The target was a bacterial carrier domain-containing protein with the sequence: MNTIEEFVIKFAEQFESEDRESIKASTRYKDLEEWDSLTVLTIISMVNSTYNVELIGADVRGANTVEELYNLVVSRM

The starting binder was an antibody Fv, numbered here sequentially along each chain: VH: QVQLQQSDAELVKPGASVKISCKASGYTFTDYFMHWAKQKPEQGLEWIGYIDPEKDKTKYNEKFKGKATLTADKSSSTAYMQLNSLTSEDSAVYFCKRGVLDHWGQGTTLTVSS VL: DIQMTQSPASLSVSVGETVTITCRASENVKKFLAWYQQKQGKSPQLLVYAPQPDIDGVPSRFSGSGSGTQYSLKINSLQSEDFGSYYCQHLYKFPVTFGGGTRLEIK

Co-folded model of the target and the binder:
Amino acid sequence: MNTIEEFVIKFAEQFESEDRESIKASTRYKDLEEWDSLTVLTIISMVNSTYNVELIGADVRGANTVEELYNLVVSRM
Amino acid sequence: QVQLQQSDAELVKPGASVKISCKASGYTFTDYFMHWAKQKPEQGLEWIGYIDPEKDKTKYNEKFKGKATLTADKSSSTAYMQLNSLTSEDSAVYFCKRGVLDHWGQGTTLTVSS
Amino acid sequence: DIQMTQSPASLSVSVGETVTITCRASENVKKFLAWYQQKQGKSPQLLVYAPQPDIDGVPSRFSGSGSGTQYSLKINSLQSEDFGSYYCQHLYKFPVTFGGGTRLEIK
């Protein structure tokens, strides 16, 4: 159950507006209107609880797309 | 080692402006939002706002719009907060902090003497 | 804005006792809540962040609980170094707001 499609769903759940509905694997998430310091926290929390991987802020900002972040998470599982 | 080194205490007159600095070291400055908070001795903490140093984007607590201006200098890894039109209500300790949870600066005491 | 109501405002207790400090949010903050300790003249330090069960360097006698609008910080077997002020903060949406604080005095 560690598919990119599932990761994209979990990632998108951290957003509420049109951003949630527009998020795909290729999305450059730092360009989203809702991207902010709290979104970084919710993504780190989701990754920890769902995948048992501890990210830091640098990890989240170091990736550019949702897929890149997914690949990082899988590599640390 | 993450460090946030704030500028020294300030004693200023009402109506003046002050610019508090927060120099970051031990991490990549543009990787984290920089937040600012205010603490008065008999009141708790208040969140002022943040700046995204990579994109130069800010968000302010509505209470501090017009009072505080946040900027960042990537080349020196330093965030700044300017406070304008100072009154005695602005006397407080001001903190920078990396992200909403993370490391805090040591604080800068501002005294506005009437 | 979400208001955080923290109680008690102050508390005087003996070493070895167990204390509970509470925060109530005016709306559901979905466990995005932190607790800080601030010793006199120092910056606040993170003790508890509800989504992350263990914070490095924080003694196990500190624990957080709660969900929705009601949250608590529990300090078991209080030590002399636990003197200071404690603050909650929600991290659910901006503006992120703090509780009014609890001053803990050790007798």
């Amino acid at each position: 159950m560690n598919t990119i499609e599932e990761f994209v769903i979990k990632f998108a759940e951290q957003f509420e507006s049109e951003d949630r509905e527009s998020i795909k694997a290729s999305t450059r998430y730092k360009d989203l209107e809702e991207w902010d310091s709290l979104t970084v926290l919710t993504i780190i929390s989701m990754v920890n609880s769902t995948y048992n991987v501890e990210l830091i802020g640098a990890d989240v900002r170091g990736a550019n797309t949702v897929e890149e972040l997914y690949n990082l998470v899988v590599s640390r599982m | 080692q993450v460090q946030l080194q704030q500028s020294d205490a300030e004693l200023v007159k009402p109506g003046a402006s002050v610019k508090i600095s927060c120099k970051a070291s031990g991490y990549t400055f543009t990787d984290y939002f920089m937040h600012w908070a205010k603490q008065k001795p008999e009141q708790g903490l208040e969140w002022i706002g943040y700046i995204d140093p990579e994109k130069d984007k800010t968000k302010y607590n509505e209470k501090f719009k017009g009072k505080a201006t946040l900027t960042a200098d990537k080349s020196s890894s330093t965030a700044y907060m300017q406070l304008n039109s100072l009154t005695s209500e602005d006397s407080a300790v001001y903190f920078c902090k990396r992200g909403v949870l993370d490391h805090w600066g040591q604080g800068t005491t501002l005294t506005v003497s009437s | 804005d979400i208001q955080m109501t923290q109680s008690p405002a102050s508390l005087s207790v003996s070493v070895g006792e167990t204390v509970t400090i509470t925060c109530r949010a005016s709306e559901n903050v979905k466990k995005f809540l932190a607790w800080y300790q601030q010793k006199q003249g120092k910056s606040p330090q993170l003790l508890v962040y509800a989504p992350q069960p263990d914070i490095d360097g924080v003694p196990s006698r500190f624990s957080g609980s709660g969900s929705g609008t009601q949250y608590s910080l529990k300090i078991n077997s209080l030590q002399s170094e636990d003197f200071g002020s404690y603050y909650c903060q929600h991290l659910y949406k901006f503006p992120v707001t703090f509780g009014g604080g609890t001053r803990l005095e050790i007798k």

The site centred on the target's helical residues S37, L38, L41 and T42, flanked by an acidic loop running from E33 to D36 and by R61. Initially, VH CDR-H1 and CDR-H2 met the polar flank, while CDR-H3 and VL CDR-L3 covered the leucines. All structures and outcomes described here were computed, and none was tested experimentally. Each variant was compared with the parent, the best design at that point.

The predicted effect of VH F33H, in CDR-H1, was a large loss of target engagement. The phenylalanine had lain against target D36, S37 and R61, and with histidine no reliable complex could be modelled. A smaller, more polar ring was presumably a poor substitute for that packing surface.

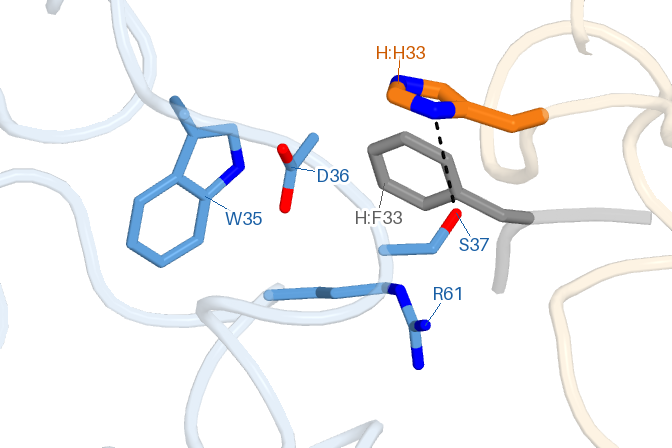
VH F33H near target W35, D36, S37 and R61, with the old side chain in gray, the new one in orange and target residues in blue. These views use one predicted model apiece and draw its polar contacts as dashes; a bond that most other predictions lack is treated as absent in the text.

Variant VH T30Y, also in CDR-H1, had a predicted affinity similar to the parent's and was not adopted. Both residues hydrogen-bonded to target R61 through the backbone, which probably left the side chain little to contribute.

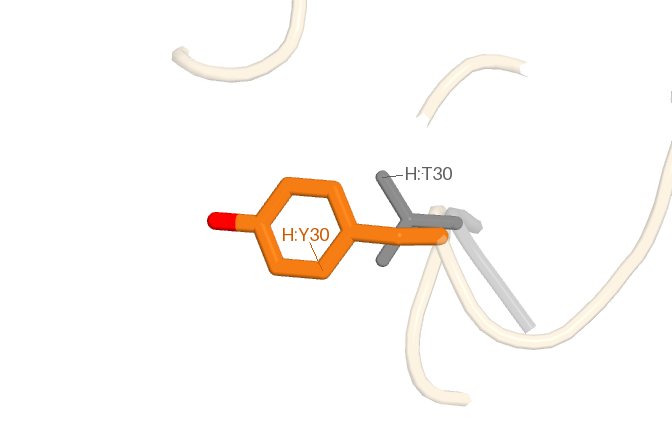
VH T30Y, with no target residue near enough to be drawn.

All told, the VL Y92L variant was predicted to bind more strongly, and it became the parent. This CDR-L3 tyrosine had only grazed target E16 and L38, and the leucine grazed L38 alone. Elsewhere, VH D31 stopped packing against target A58. These contacts did not account for the gain.

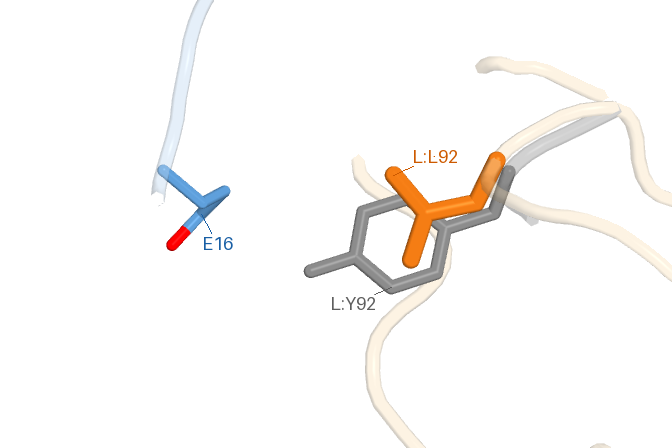
VL Y92L beside target E16.

For VH D31Y, in CDR-H1, the model returned essentially unaltered binding, and the aspartate stayed. Tyrosine kept the backbone hydrogen bond to target R61 and added packing against A58, R61 and G62. Extra contact at this edge evidently brought no net benefit.

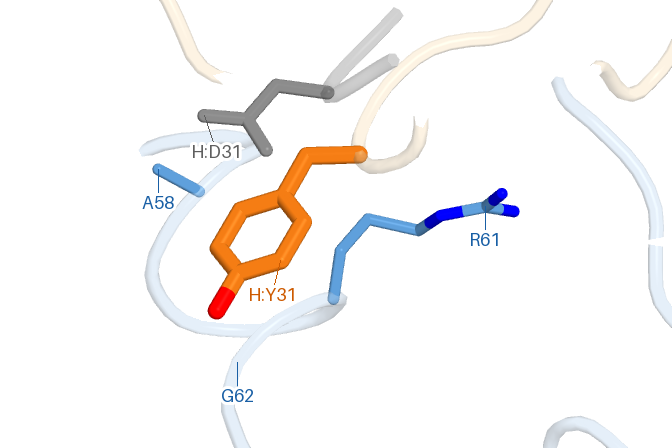
VH D31Y with target A58, R61 and G62.

With VH L101Y, in CDR-H3, the binder was expected to grip the target less well. Either side chain packed against target L41, but VH T30, D52 and E54 lost their polar bonds to target R61. The bulkier ring may have shifted the binder, at a cost that new packing by VH Y32 and VL F32 did not repay.

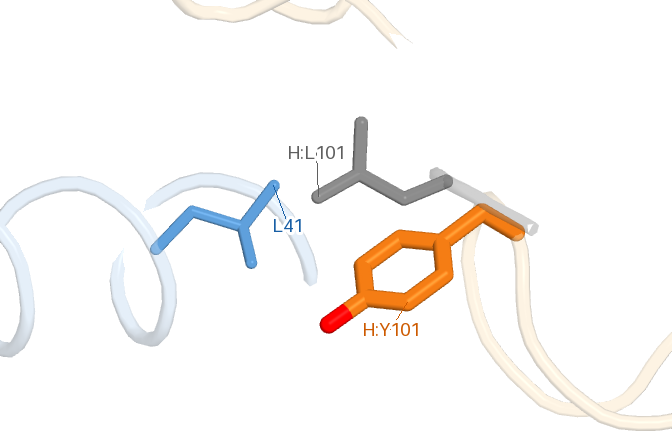
VH L101Y against target L41.

VL Q52R, in CDR-L2, improved computed target engagement and was carried forward. Glutamine had brushed target I44, whereas arginine made no stable contact in this model. VL F32 gained packing on target L41 and S45, and VH Y32 on R61, although the backbone bonds from VH T30 and D31 to R61 disappeared. Any benefit therefore seemed indirect.

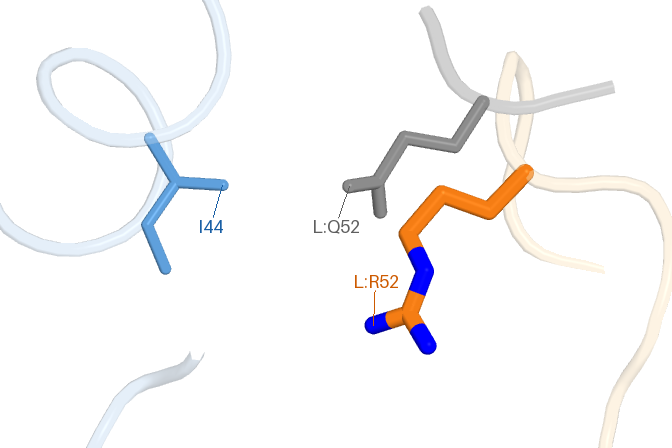
VL Q52R near target I44.

Variant VH F33L showed far lower predicted affinity than the parent. The phenylalanine had rested on target D36, and leucine gave no dependable binding pose. Together with the histidine result, this suggested that neither a ring nor hydrophobicity sufficed alone, and that the position needed a broad, flat, nonpolar face.

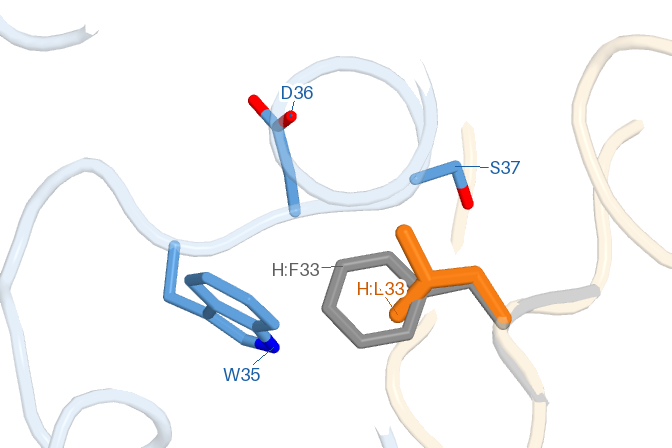
VH F33L superimposed on the parent's pose, with target W35, D36 and S37.

Overall, VH K55Y, in CDR-H2, was modelled as binding more strongly and gave the next parent. Lysine had formed a salt bridge with target D31 and a hydrogen bond to the backbone of target K30, while tyrosine merely skimmed target R61. However, VH D31 now packed on target A58 and R61 and regained its backbone bond to R61, which may have offset the loss.

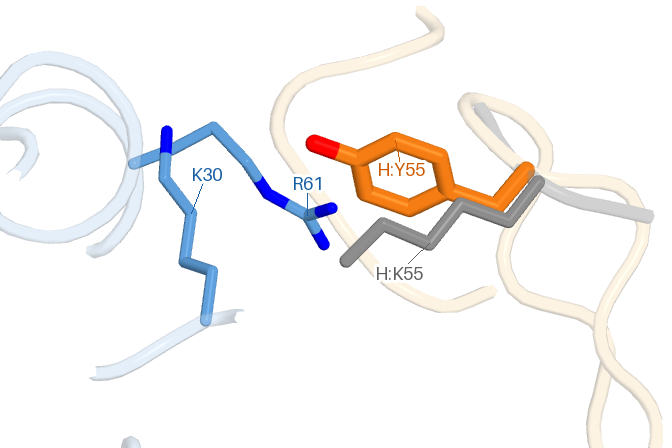
VH K55Y with target K30 and R61, the previous binder superimposed on the new pose.

The model's verdict on VL F94S, in CDR-L3, was severely impaired binding. Phenylalanine had covered target D36 and L38, but serine scarcely reached L38. A new salt bridge from VH K59 to target D36 did not compensate, suggesting that nonpolar cover of the leucine mattered more.

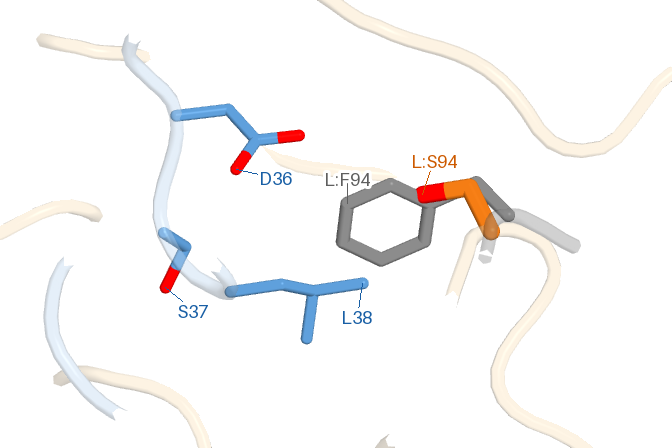
VL F94S beside target D36, S37 and L38.

Carrying VH D31N, F33L and H35L together in CDR-H1, the binder was predicted to hold the target far worse, and no credible pose emerged. In the parent, these residues had engaged target A58 and R61, D36 and S37, and S37, respectively. Leucine could not reproduce the hydrogen bond of VH H35, but F33L had already been damaging alone, so the other swaps could not be judged.

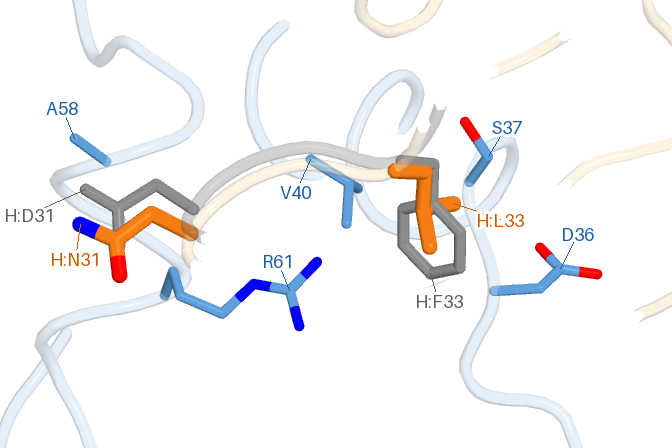
VH D31N and F33L superimposed on the parent's pose, with target D36, S37, V40, A58 and R61.

The computed effect of VH K57L, in CDR-H2, was sharply reduced engagement, with no well-defined complex. Lysine had hydrogen-bonded to the backbone of target W35. A leucine side chain offers neither a donor nor a positive charge, both of which probably suited this acidic loop.

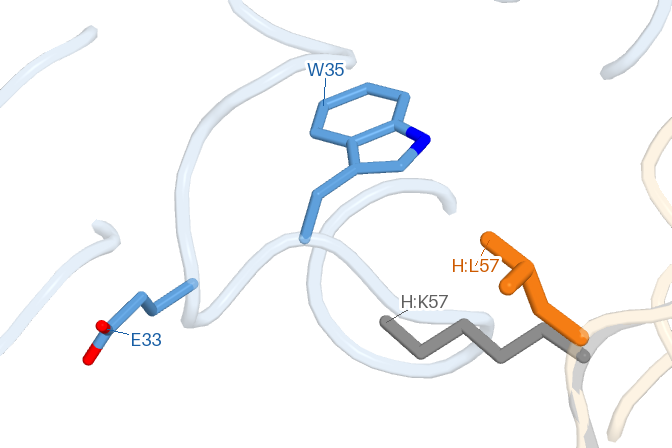
VH K57L near target E33 and W35.

For variant VH V100F, in CDR-H3, predicted affinity was much lower. The ring kept valine's packing on target L38 and L41 and added S37, but VH D31 lost its hydrogen bond to target R61, and VH Y32 its bond to A58. A large, rigid group at the centre may have prised the neighbouring loop away.

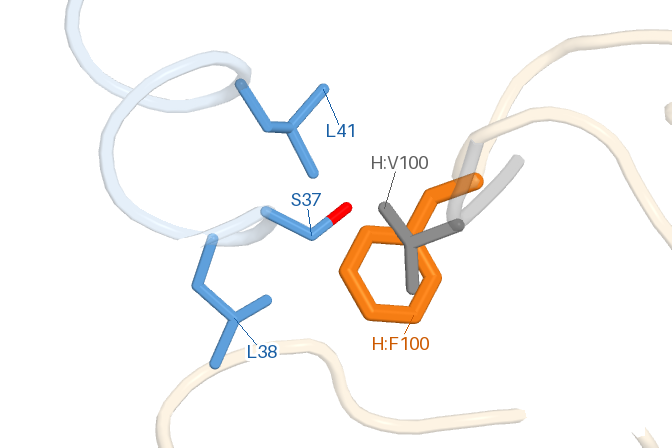
VH V100F against target S37, L38 and L41.

Taken together, VH Y55Q, VL Y49F and VL V96W were predicted to weaken binding greatly, leaving no trustworthy pose. VH Y55 had been marginal, whereas the framework residue VL Y49 had packed on target L41, and VL V96, in CDR-L3, on L38. Crowding by tryptophan was a plausible cause, but no swap was tested alone.

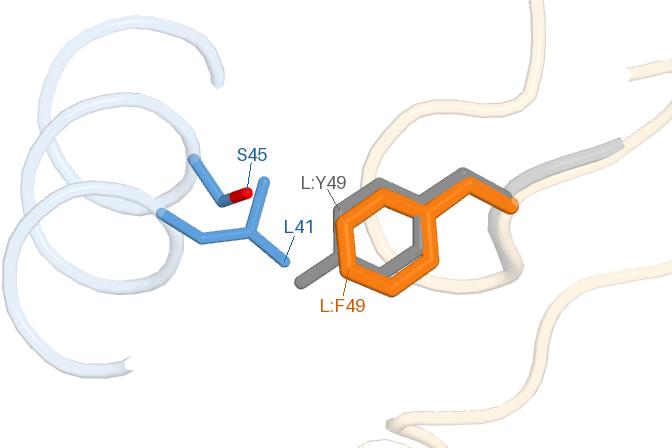
VL Y49F superimposed on the parent's pose, with target L41 and S45.

Modelling VH Y32F and V100P with VL F32V indicated strongly impaired binding. Without its hydroxyl, VH residue 32 no longer hydrogen-bonded to the backbone of target G57 and A58, and it only glanced off R61. In CDR-L1, valine lost the ring's contact with target T42. Proline retained packing on target L38 and L41 and added S37. Blame could not be apportioned among the three.

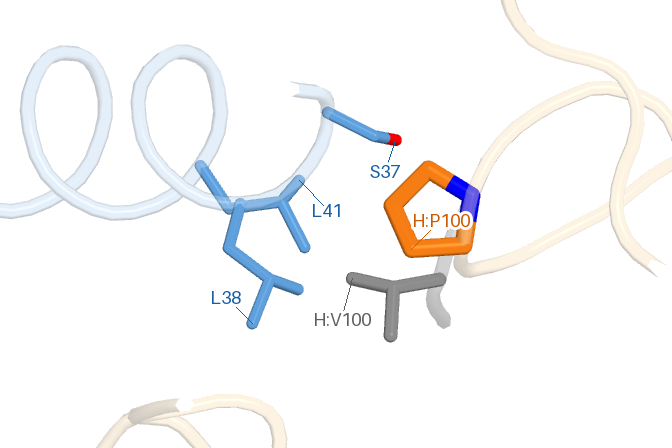
VH V100P against target S37, L38 and L41.

With the reversion VL R52Q, the expected grip was about the same, so arginine remained. In this parent, it packed on target S45 and N48 and formed a salt bridge with target E54. Glutamine kept the packing and hydrogen-bonded to S45, as VL Y49 now did too. The polar contacts appeared interchangeable, so arginine's earlier advantage seemed to depend on context.

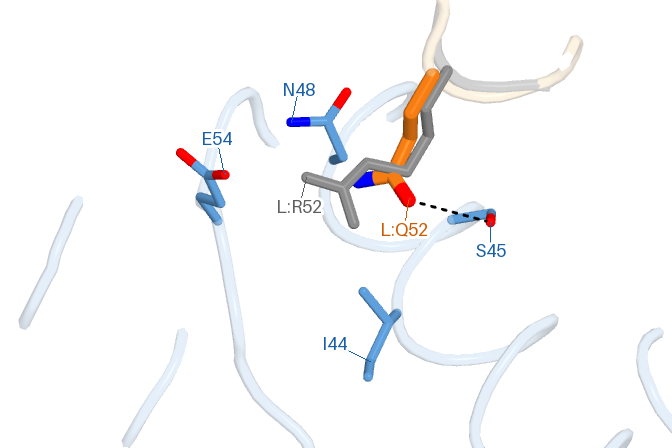
VL R52Q with target I44, S45, N48 and E54.

Combining VH Y55K, G99E and V100L improved predicted engagement, and all three swaps were kept. The restored lysine recovered its bonds to target K30 and D31. In CDR-H3, where glycine had hardly met target S37, glutamate hydrogen-bonded to it and formed a salt bridge with target R61. Leucine packed on target S37 and L38, giving up valine's contact with L41. VH Y50 and K57 also gained hydrogen bonds to target D36 and E33, respectively, while CDR-H1 shed some packing. The glutamate's charge pairing was an attractive explanation, but its contribution was not isolated.

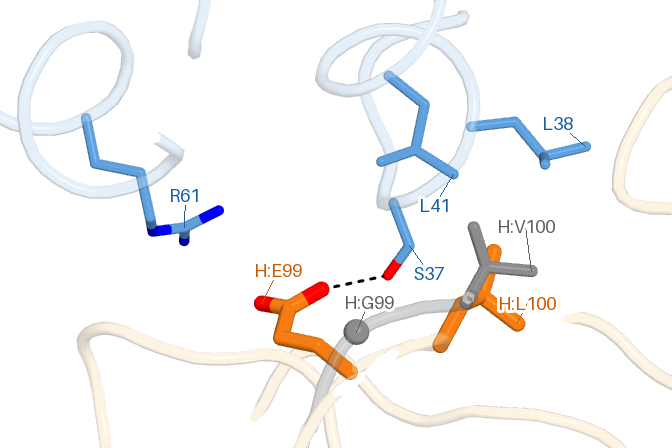
VH G99E and V100L with target S37, L38, L41 and R61.

This variant was the best overall, with a confidently modelled interface and far better predicted binding than the starting Fv. It differed from the start by VH G99E and V100L and by VL Q52R and Y92L.

Its sequence was: VH: QVQLQQSDAELVKPGASVKISCKASGYTFTDYFMHWAKQKPEQGLEWIGYIDPEKDKTKYNEKFKGKATLTADKSSSTAYMQLNSLTSEDSAVYFCKRELLDHWGQGTTLTVSS VL: DIQMTQSPASLSVSVGETVTITCRASENVKKFLAWYQQKQGKSPQLLVYAPRPDIDGVPSRFSGSGSGTQYSLKINSLQSEDFGSYYCQHLLKFPVTFGGGTRLEIK

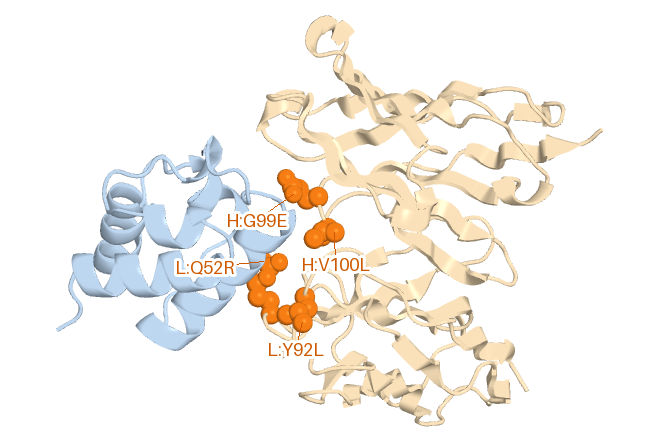
The final complex, with the target in pale blue, the binder in pale orange and side chains that differ from the start as orange spheres.

The predictions favored a nonpolar centre bordered by matched polar groups. Phenylalanines at VH 33 and VL 94 flanked target D36, the latter also covering L38, and every replacement tried at either position was costly. Over target L38 and L41, the preferred residues at VH 100 and 101 were aliphatic. Around this centre, the best design placed lysine at VH 57 against the backbone of the acidic loop, hydrogen-bonding side chains at VH 35 and 50 against target S37 and D36, and glutamate at VH 99 between target S37 and R61. Of these polar residues, only VH K57 was tested singly.

The periphery, including VH 30, 31 and 55 and VL 52 and 92, was more permissive, and additional contacts there did not reliably help. The models argued chiefly against shrinking either central phenylalanine, making VH 57 nonpolar, or forcing aromatic bulk into VH 100 or 101.